Changing a nanobody against a WYL domain-containing protein

The target is a WYL domain-containing protein from Planctomycetaceae: MRQSSRTVSVKIRFESQAAQTVSQIIWDKSQEIRKLKGGAIEFRARVGDLEQMTDWLLSFGNQAEVISPPSLRKLIKTRISEMSQIYSKKSSRN

The starting nanobody, numbered sequentially along its chain: QVQLQESGGGLVQAGGSLRLSCAASGSIFSINIMGWYRQAPGKQRELVAHSFRSGSTKYADSVKGRFTISRDNAKNTVYLQMNSLKPEDTAVYYCNALIRLSSSLFGPYWGQGTQVTVSS

Predicted starting complex, target first:
Amino acid sequence: MRQSSRTVSVKIRFESQAAQTVSQIIWDKSQEIRKLKGGAIEFRARVGDLEQMTDWLLSFGNQAEVISPPSLRKLIKTRISEMSQIYSKKSSRN
Amino acid sequence: QVQLQESGGGLVQAGGSLRLSCAASGSIFSINIMGWYRQAPGKQRELVAHSFRSGSTKYADSVKGRFTISRDNAKNTVYLQMNSLKPEDTAVYYCNALIRLSSSLFGPYWGQGTQVTVSS
Repeated sequence: MRQSSRTVSVKIRFESQAAQTVSQIIWDKSQEIRKLKGGAIEFRARVGDLEQMTDWLLSFGNQAEVISPPSLRKLIKTRISEMSQIYSKKSSRN
Repeated sequence: QVQLQESGGGLVQAGGSLRLSCAASGSIFSINIMGWYRQAPGKQRELVAHSFRSGSTKYADSVKGRFTISRDNAKNTVYLQMNSLKPEDTAVYYCNALIRLSSSLFGPYWGQGTQVTVSS
């Protein structure tokens, strides 16, 4: 029972398409998966690197939503805002 | 059409080494994460290593210190150097890439797998 490696509990909702892949793999040994209606799942894990978690989740697009913690939701929102800004630039030059 | 092609699997004695390669090809906008999963008979496919676009890595605890993932972004290729192999590393190893095909279409892609067998 040591806290020497800081971990953060995360809760993610994967929609049905992503859920099919995620429910068949072990991405992290601490993961627990609960089936939801409509083929979605709730994915829980304790992770030590929220940036890596953010990168993994973004690769699923709108098929993954962070339920908790708020800090991970903020990381996702920031990444989405940065991505959105690329497409908001109408006069960018090569 | 995205295709992942693994190579480098085979039979090796315990304590030995193997190097796996996986190249991604096709109409690819970007590749965010490349890595390796493995699956032994009767078990779920488990993460071995991911190489993130940032250069950071995630390893399964069972392989830390023995396996090294590396990535050549120019070739869209990921490598897994496996040292100090043990019989429990025996599995089919699958290349995995989280690939963006367009602004709205992306997701995980898998290779067909390459067998690694470690004899005692």

Nothing here is assayed; all structures and binding effects are computed predictions.

1. Problem: With Lys58Asn and Phe106Tyr, is the binder predicted to become less sticky toward the target? Solution: Yes, far less. In the starting binder, CDR2's Lys58 packs on target Trp27 and forms a salt bridge with Asp28, while CDR3's Phe106 rests on target Ser59, Phe60 and Gly61. The variant has no reliable pose. Neutral asparagine cannot keep the salt bridge, which may contribute.

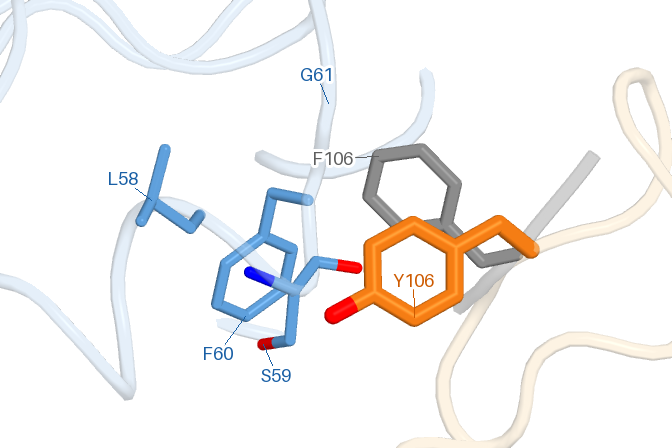
Phe106Tyr on the earlier pose (old side chain gray, new orange), with target Ser59, Phe60 and Gly61 in blue. Each close-up shows one of several predicted models, with close polar atoms joined by dashes; the description keeps to bonds found in a majority of the models.

2. Problem: Do Phe52Ile and Phe106Tyr hurt or help predicted binding? Solution: They hurt. The binder's Phe52, in CDR2, lies against target Gln52 and Asp55, whereas isoleucine makes no lasting contact. The binder docks differently, with Tyr106 touching target Trp56 and Ser59 and making a backbone hydrogen bond to Trp56, apparently insufficient compensation.

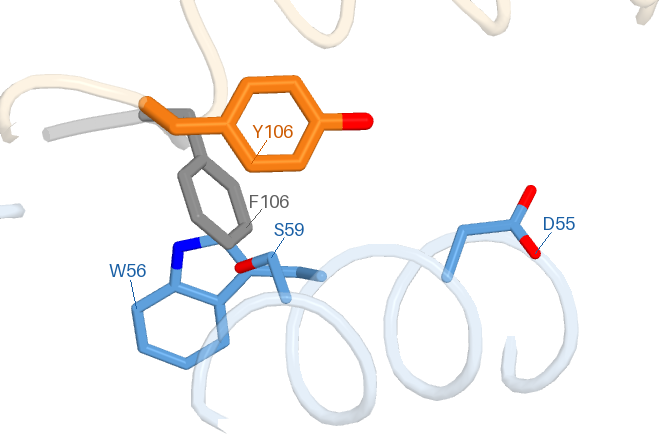
Phe106Tyr with target Asp55, Trp56 and Ser59, the old binder overlaid on the new pose.

3. Problem: What is the expected effect of His50Ile and Ser56Thr, both in CDR2? Solution: Greatly diminished binding. The binder's His50 only grazes target Trp27 and Trp56, while Ser56 hydrogen-bonds to target Gln52. Threonine keeps a hydroxyl, yet no convincing pose emerges; these branched side chains may fit poorly.

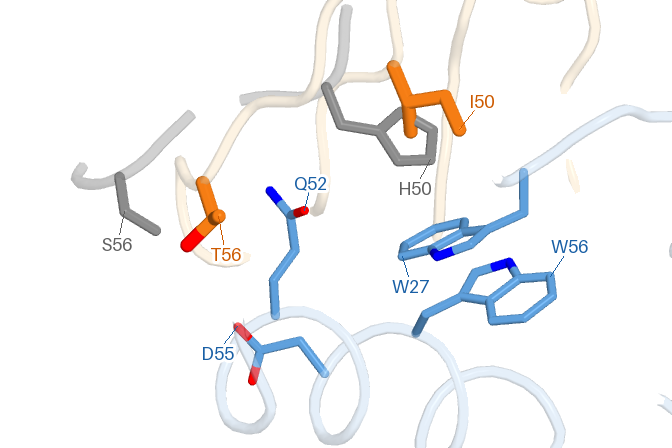
His50Ile and Ser56Thr with target Trp27, Gln52 and Trp56.

4. Problem: Is predicted binding lost with Phe52Ile and Pro108Tyr? Solution: Yes, it declines sharply. The binder gives up the ring against target Gln52 and Asp55, along with the CDR3 proline against target Thr21, and its placement becomes uncertain. Tyrosine's bulk and freer backbone could disturb the loop.

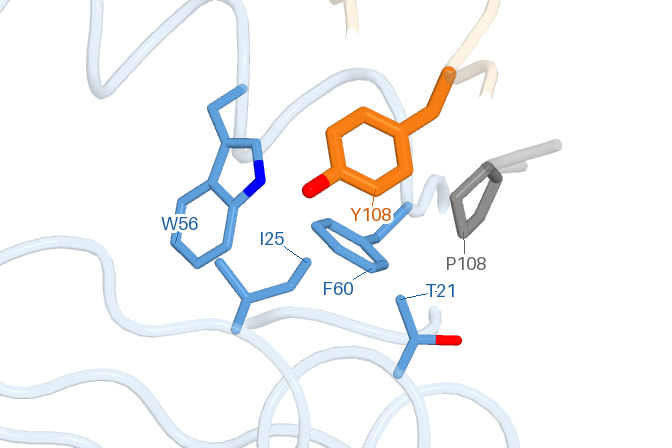
Pro108Tyr with target Thr21, Ile25, Trp56 and Phe60.

5. Problem: Is the Ser56Glu and Pro108Ala variant predicted to bind worse than the running best? Solution: Yes, far worse. Glutamate replaces the serine bonded to target Gln52, and alanine the proline on target Thr21, leaving no dependable pose. A negative charge may be unwelcome near target Glu51 and Asp55.

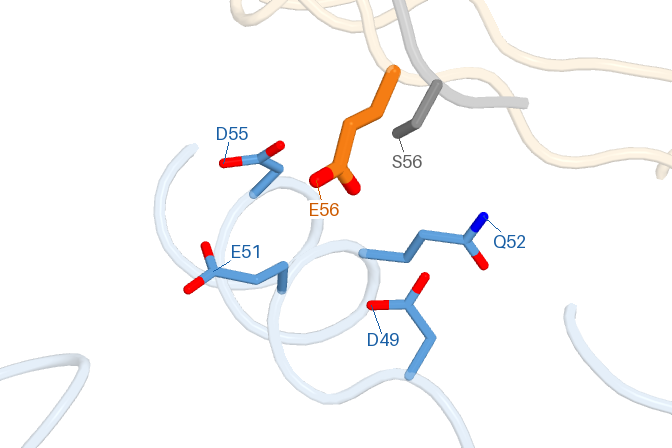
Ser56Glu with target Asp49, Glu51, Gln52 and Asp55.

6. Problem: With Leu98Phe and Ser103Ile in CDR3, does the modelled binder become less sticky? Solution: Yes, much less. The binder's Leu98 touches target Ser59; phenylalanine instead reaches Thr21, Ile25 and Trp56. Ile103 loses serine's faint contact with target Tyr87. The pose shifts, and although framework Tyr37 gains a hydrogen bond to target Ile26, the binder's Gln44 loses its packing there and Arg45 its backbone bond, perhaps outweighing the gains.

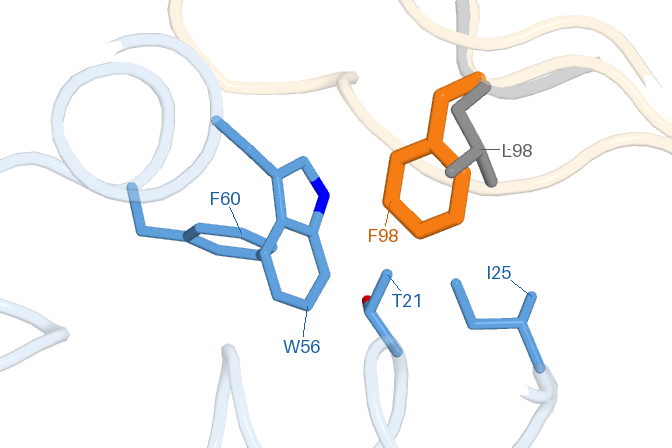
Leu98Phe with target Thr21, Ile25 and Trp56, the old binder overlaid on the new pose.

7. Problem: Do Leu98Pro and Phe106Pro hurt or help predicted binding? Solution: They hurt badly. Both original residues lean on target Ser59, and the variant cannot be placed with confidence. Prolines restrict the backbone and lack an amide hydrogen, so they may distort CDR3.

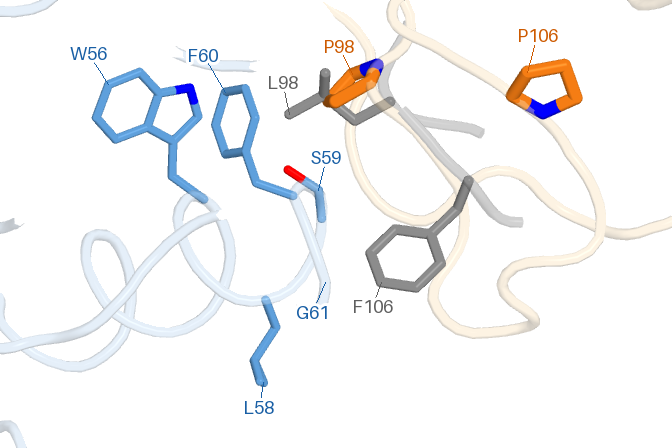
Leu98Pro and Phe106Pro on the earlier pose, with target Ser59 and Phe60.

8. Problem: What is the expected effect of Phe52Asn and Arg100Tyr? Solution: Much weaker binding. CDR3's Arg100 merely brushes target Met83, whereas binder Phe52 covers target Gln52 and Asp55. No clear pose remains, plausibly in part because small, polar asparagine cannot replace the ring's surface.

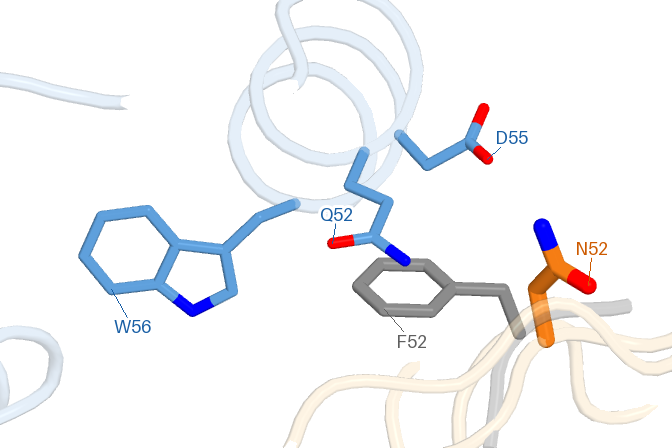
Phe52Asn on the earlier pose, with target Gln52, Asp55 and Trp56.

9. Problem: Is predicted binding lost with Ser56Ala and Leu98Ala? Solution: Yes, it falls steeply. The binder loses the hydroxyl that bonds to target Gln52 and most of the side chain that meets target Ser59. Either loss could underlie the unresolved pose.

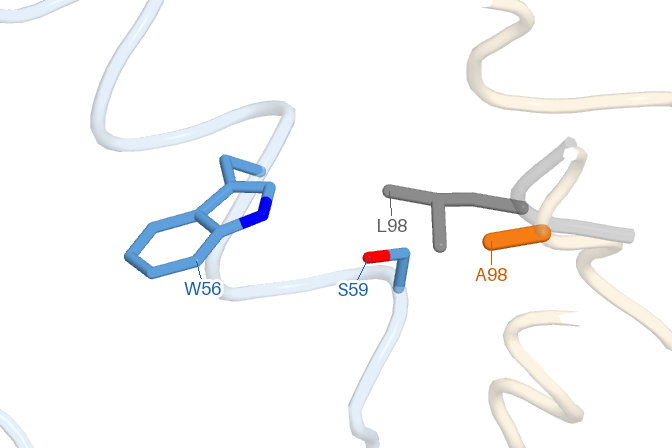
Leu98Ala on the earlier pose, with target Trp56 and Ser59.

10. Problem: Is the Thr57Ser and Phe106Tyr variant predicted to bind worse than the running best? Solution: Yes, worse. CDR2's residue 57 keeps its backbone hydrogen bond to target Gln52, but Tyr106 leaves target Ser59, Phe60 and Gly61 and just skims Thr21. In the shifted pose, framework Arg45 and Leu47 lose their backbone bonds to target Ile26, which a new bond from binder Tyr37 seemingly cannot offset.

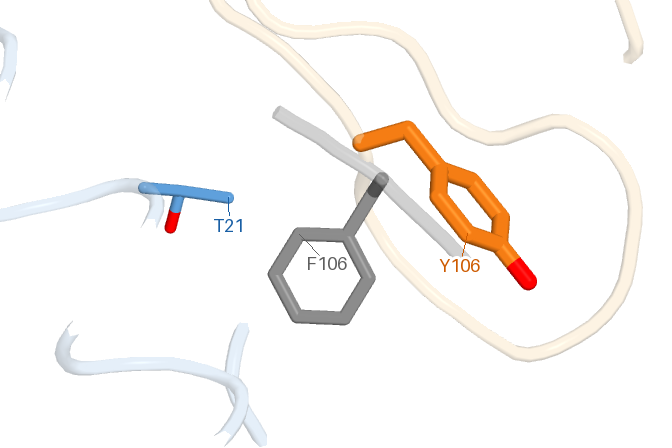
Phe106Tyr with target Thr21, the old binder overlaid on the new pose.

11. Problem: With Phe52Thr and Phe106Asn, is the binder predicted to become less sticky? Solution: Yes, markedly. Small polar groups replace the rings on target Gln52 and Asp55 and on target Ser59 to Gly61. No trustworthy pose results, possibly because too much packing disappears together.

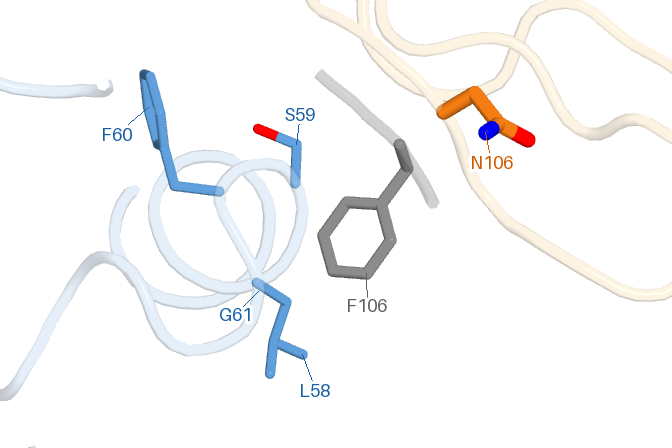
Phe106Asn on the earlier pose, with target Ser59, Phe60 and Gly61.

12. Problem: Do Phe52Tyr and Phe106Gln hurt or help predicted binding? Solution: They hurt. The binder's Tyr52 keeps target Asp55, trades Gln52 for Trp56 and hydrogen-bonds to Trp27. Gln106, however, holds no stable contact, and CDR1's Ile33 slips off target Trp56. New contacts elsewhere, including binder Leu105 on target Phe60, appear not to compensate.

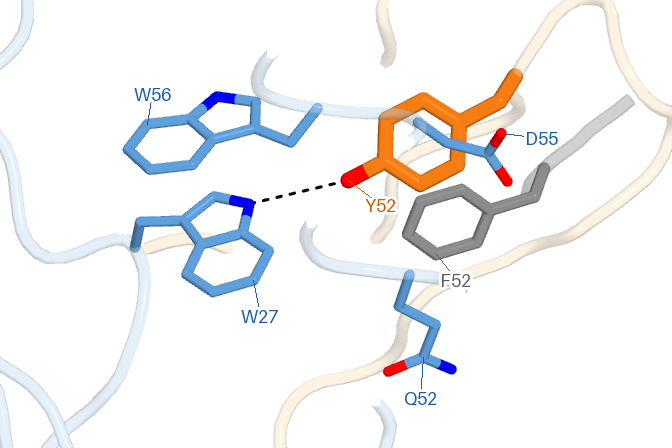
Phe52Tyr with target Trp27, Gln52, Asp55 and Trp56.

13. Problem: What is the expected effect of Leu98Trp and Phe106Trp? Solution: Enhanced binding, and this becomes the running best. Where leucine meets target Ser59, the binder's Trp98 spans Ile25, Trp56, Ser59 and Phe60. Trp106 only grazes target Ser59, and framework Gln44 gains a hydrogen bond to the backbone of target Ser23. The broad indole at 98 probably suits this largely hydrophobic patch, though neither change is tested alone.

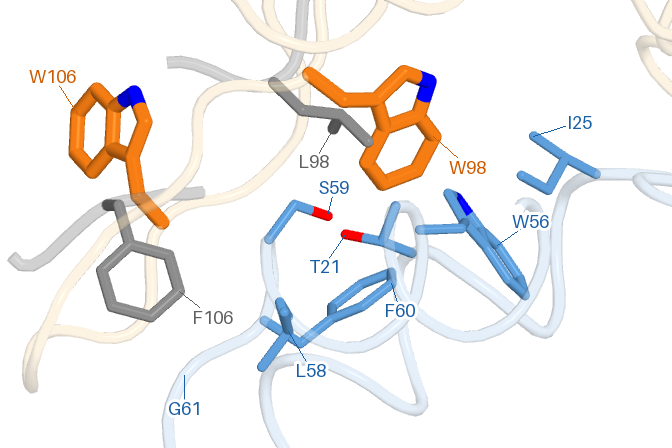
Leu98Trp and Phe106Trp with target Ile25, Trp56, Ser59 and Phe60.

14. Problem: Is predicted binding lost with Arg100Tyr and Leu105Gln? Solution: Yes, it declines. These CDR3 residues lose their light touches on target Leu58 and Phe60, respectively. The binder's Trp98 also leaves target Ile25, and its Asp61 loses a salt bridge with target Lys29, suggesting that the cost is indirect.

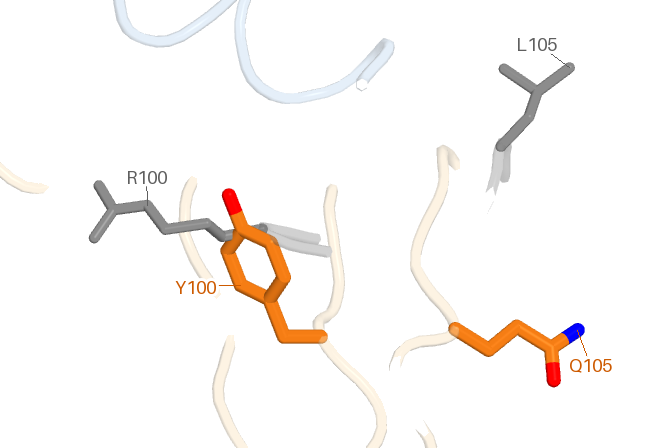
Arg100Tyr and Leu105Gln, the old binder overlaid on the new pose, with no target residue near enough to draw.

15. Problem: Is the Ile99Leu and Trp106Asp variant predicted to bind worse than the running best? Solution: No, better, and both changes carry forward. CDR3's residue 99 still just brushes target Ser59, while Asp106 gives up tryptophan's slight contact there. The binder's Ser102 gains a backbone-to-backbone hydrogen bond with target Gly61. The changed residues' own contacts do not explain the gain; the loop may settle more favorably.

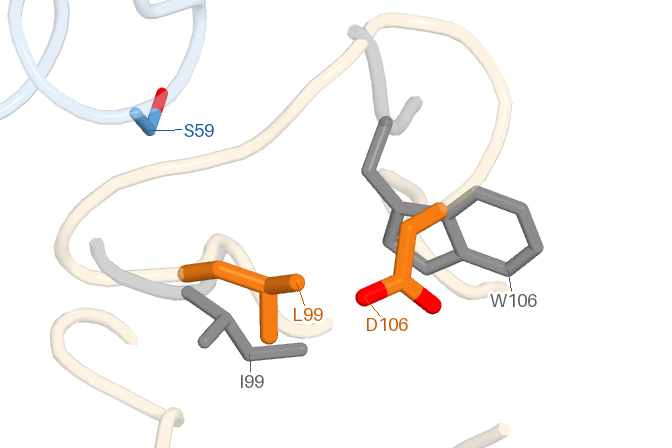
Ile99Leu and Trp106Asp with target Ser59.

16. Problem: With Arg100Thr and Pro108Val, does the modelled binder become less sticky? Solution: Yes, far less. The binder's Arg100 skims target Leu58 and Ser59, and Pro108 rests on target Thr21. With the replacements, the docking is uncertain. Valine is hydrophobic but lacks the ring that may shape CDR3.

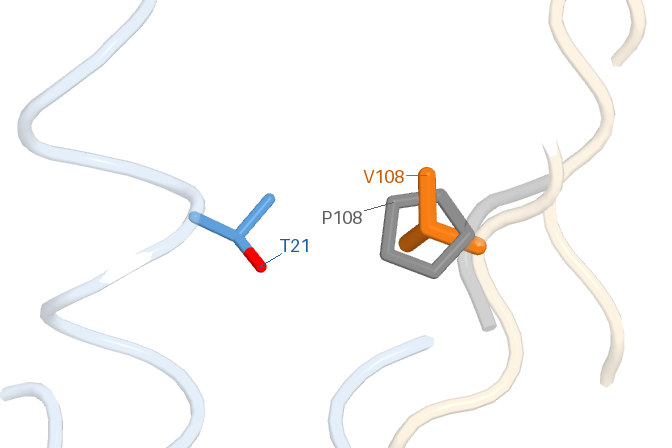
Pro108Val on the earlier pose, with target Thr21.

17. Problem: Do Lys58His and Ser102Asn hurt or help predicted binding? Solution: They hurt greatly, and no firm pose is found. Shorter, mostly neutral histidine is probably a poor substitute for lysine against target Trp27 and Asp28. Asparagine could in principle keep serine's backbone bond to target Gly61, but might alter the loop.

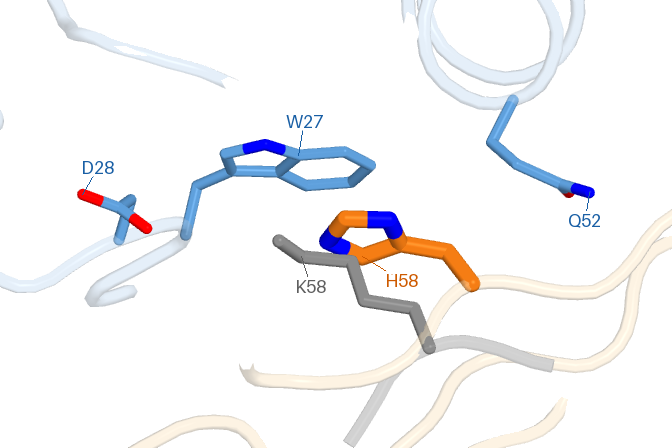
Lys58His with target Trp27, Asp28 and Gln52.

18. Problem: What is the expected effect of His50Ile and Lys58Gln? Solution: Severely diminished binding, without a credible pose. Glutamine has some of lysine's length but no charge to pair with target Asp28, while isoleucine replaces the histidine beside target Trp27 and Trp56. Either could be responsible.

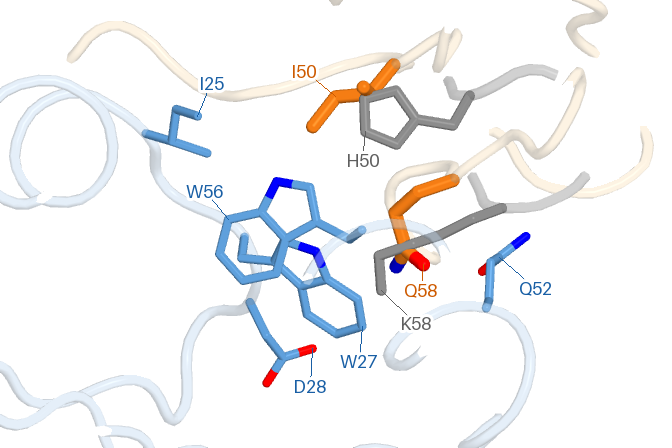
His50Ile and Lys58Gln with target Trp27, Asp28 and Trp56.

19. Problem: Is predicted binding lost with His50Ile and Leu101Val? Solution: Yes, it drops heavily, and the binder's position is unresolved. Its His50 only edges target Trp27 and Trp56, and CDR3's Leu101 lightly touches target Leu58, Ser59, Gly61 and Met83. Such faint contacts do not explain the drop, though every variant containing His50Ile fares badly.

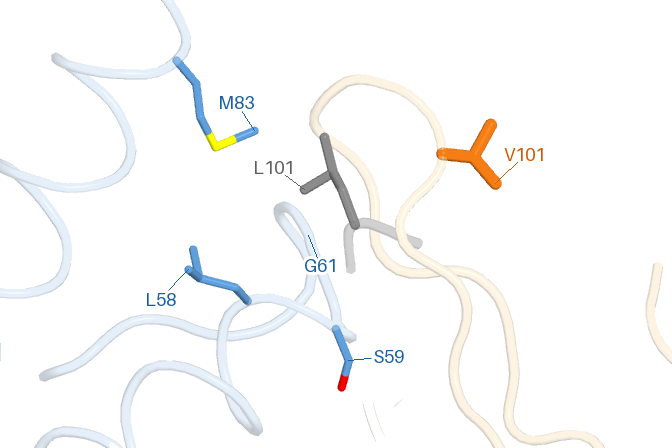
Leu101Val on the earlier pose, with target Leu58, Ser59, Gly61 and Met83.

The overall best comes from step 15 and carries Leu98Trp, Ile99Leu and Phe106Asp relative to the start. It is predicted to bind far better, with a confidently modelled interface: QVQLQESGGGLVQAGGSLRLSCAASGSIFSINIMGWYRQAPGKQRELVAHSFRSGSTKYADSVKGRFTISRDNAKNTVYLQMNSLKPEDTAVYYCNAWLRLSSSLDGPYWGQGTQVTVSS

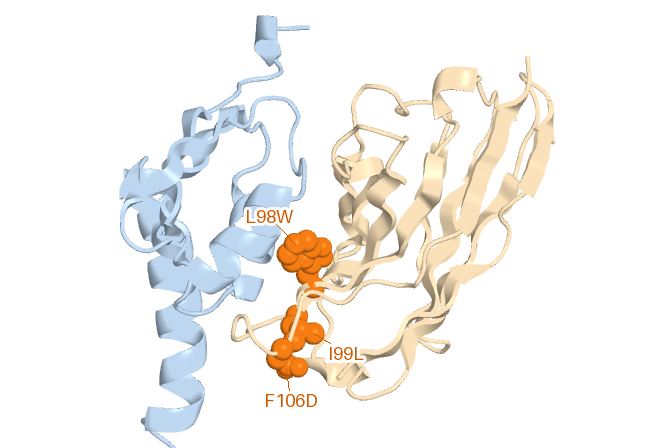
The final complex, target pale blue and binder pale orange, with changed side chains as orange spheres.

The predictions favor a large aromatic at binder position 98, specifically tryptophan, covering target Thr21, Ile25, Trp56, Ser59 and Phe60. Around it, binder Pro108 meets target Thr21, and Ser102 bonds through its backbone to target Gly61. With Trp98 present, position 106 needs no ring.

They also favor preserving the framework's grip: Arg45 and Leu47 bonded to the backbone of target Ile26, Gln44 bonded to target Ser23, and Tyr37 and Trp110 against target Ile25. In CDR1 and CDR2, they favor hydrophobic Ile33 on target Asp55 and Trp56, Phe52's ring on target Gln52 and Asp55, small polar Ser56 and the Thr57 backbone bonding to target Gln52, and positive Lys58 beside target Trp27 and Asp28.

Shrinking binder residue 52, neutralizing 58, replacing His50, Ser56, Arg100 or Pro108, and adding prolines to CDR3 all accompany poorer predictions, as do shifts that break the backbone bonds to target Ile26. Because the changes come in pairs, these preferences remain inferences.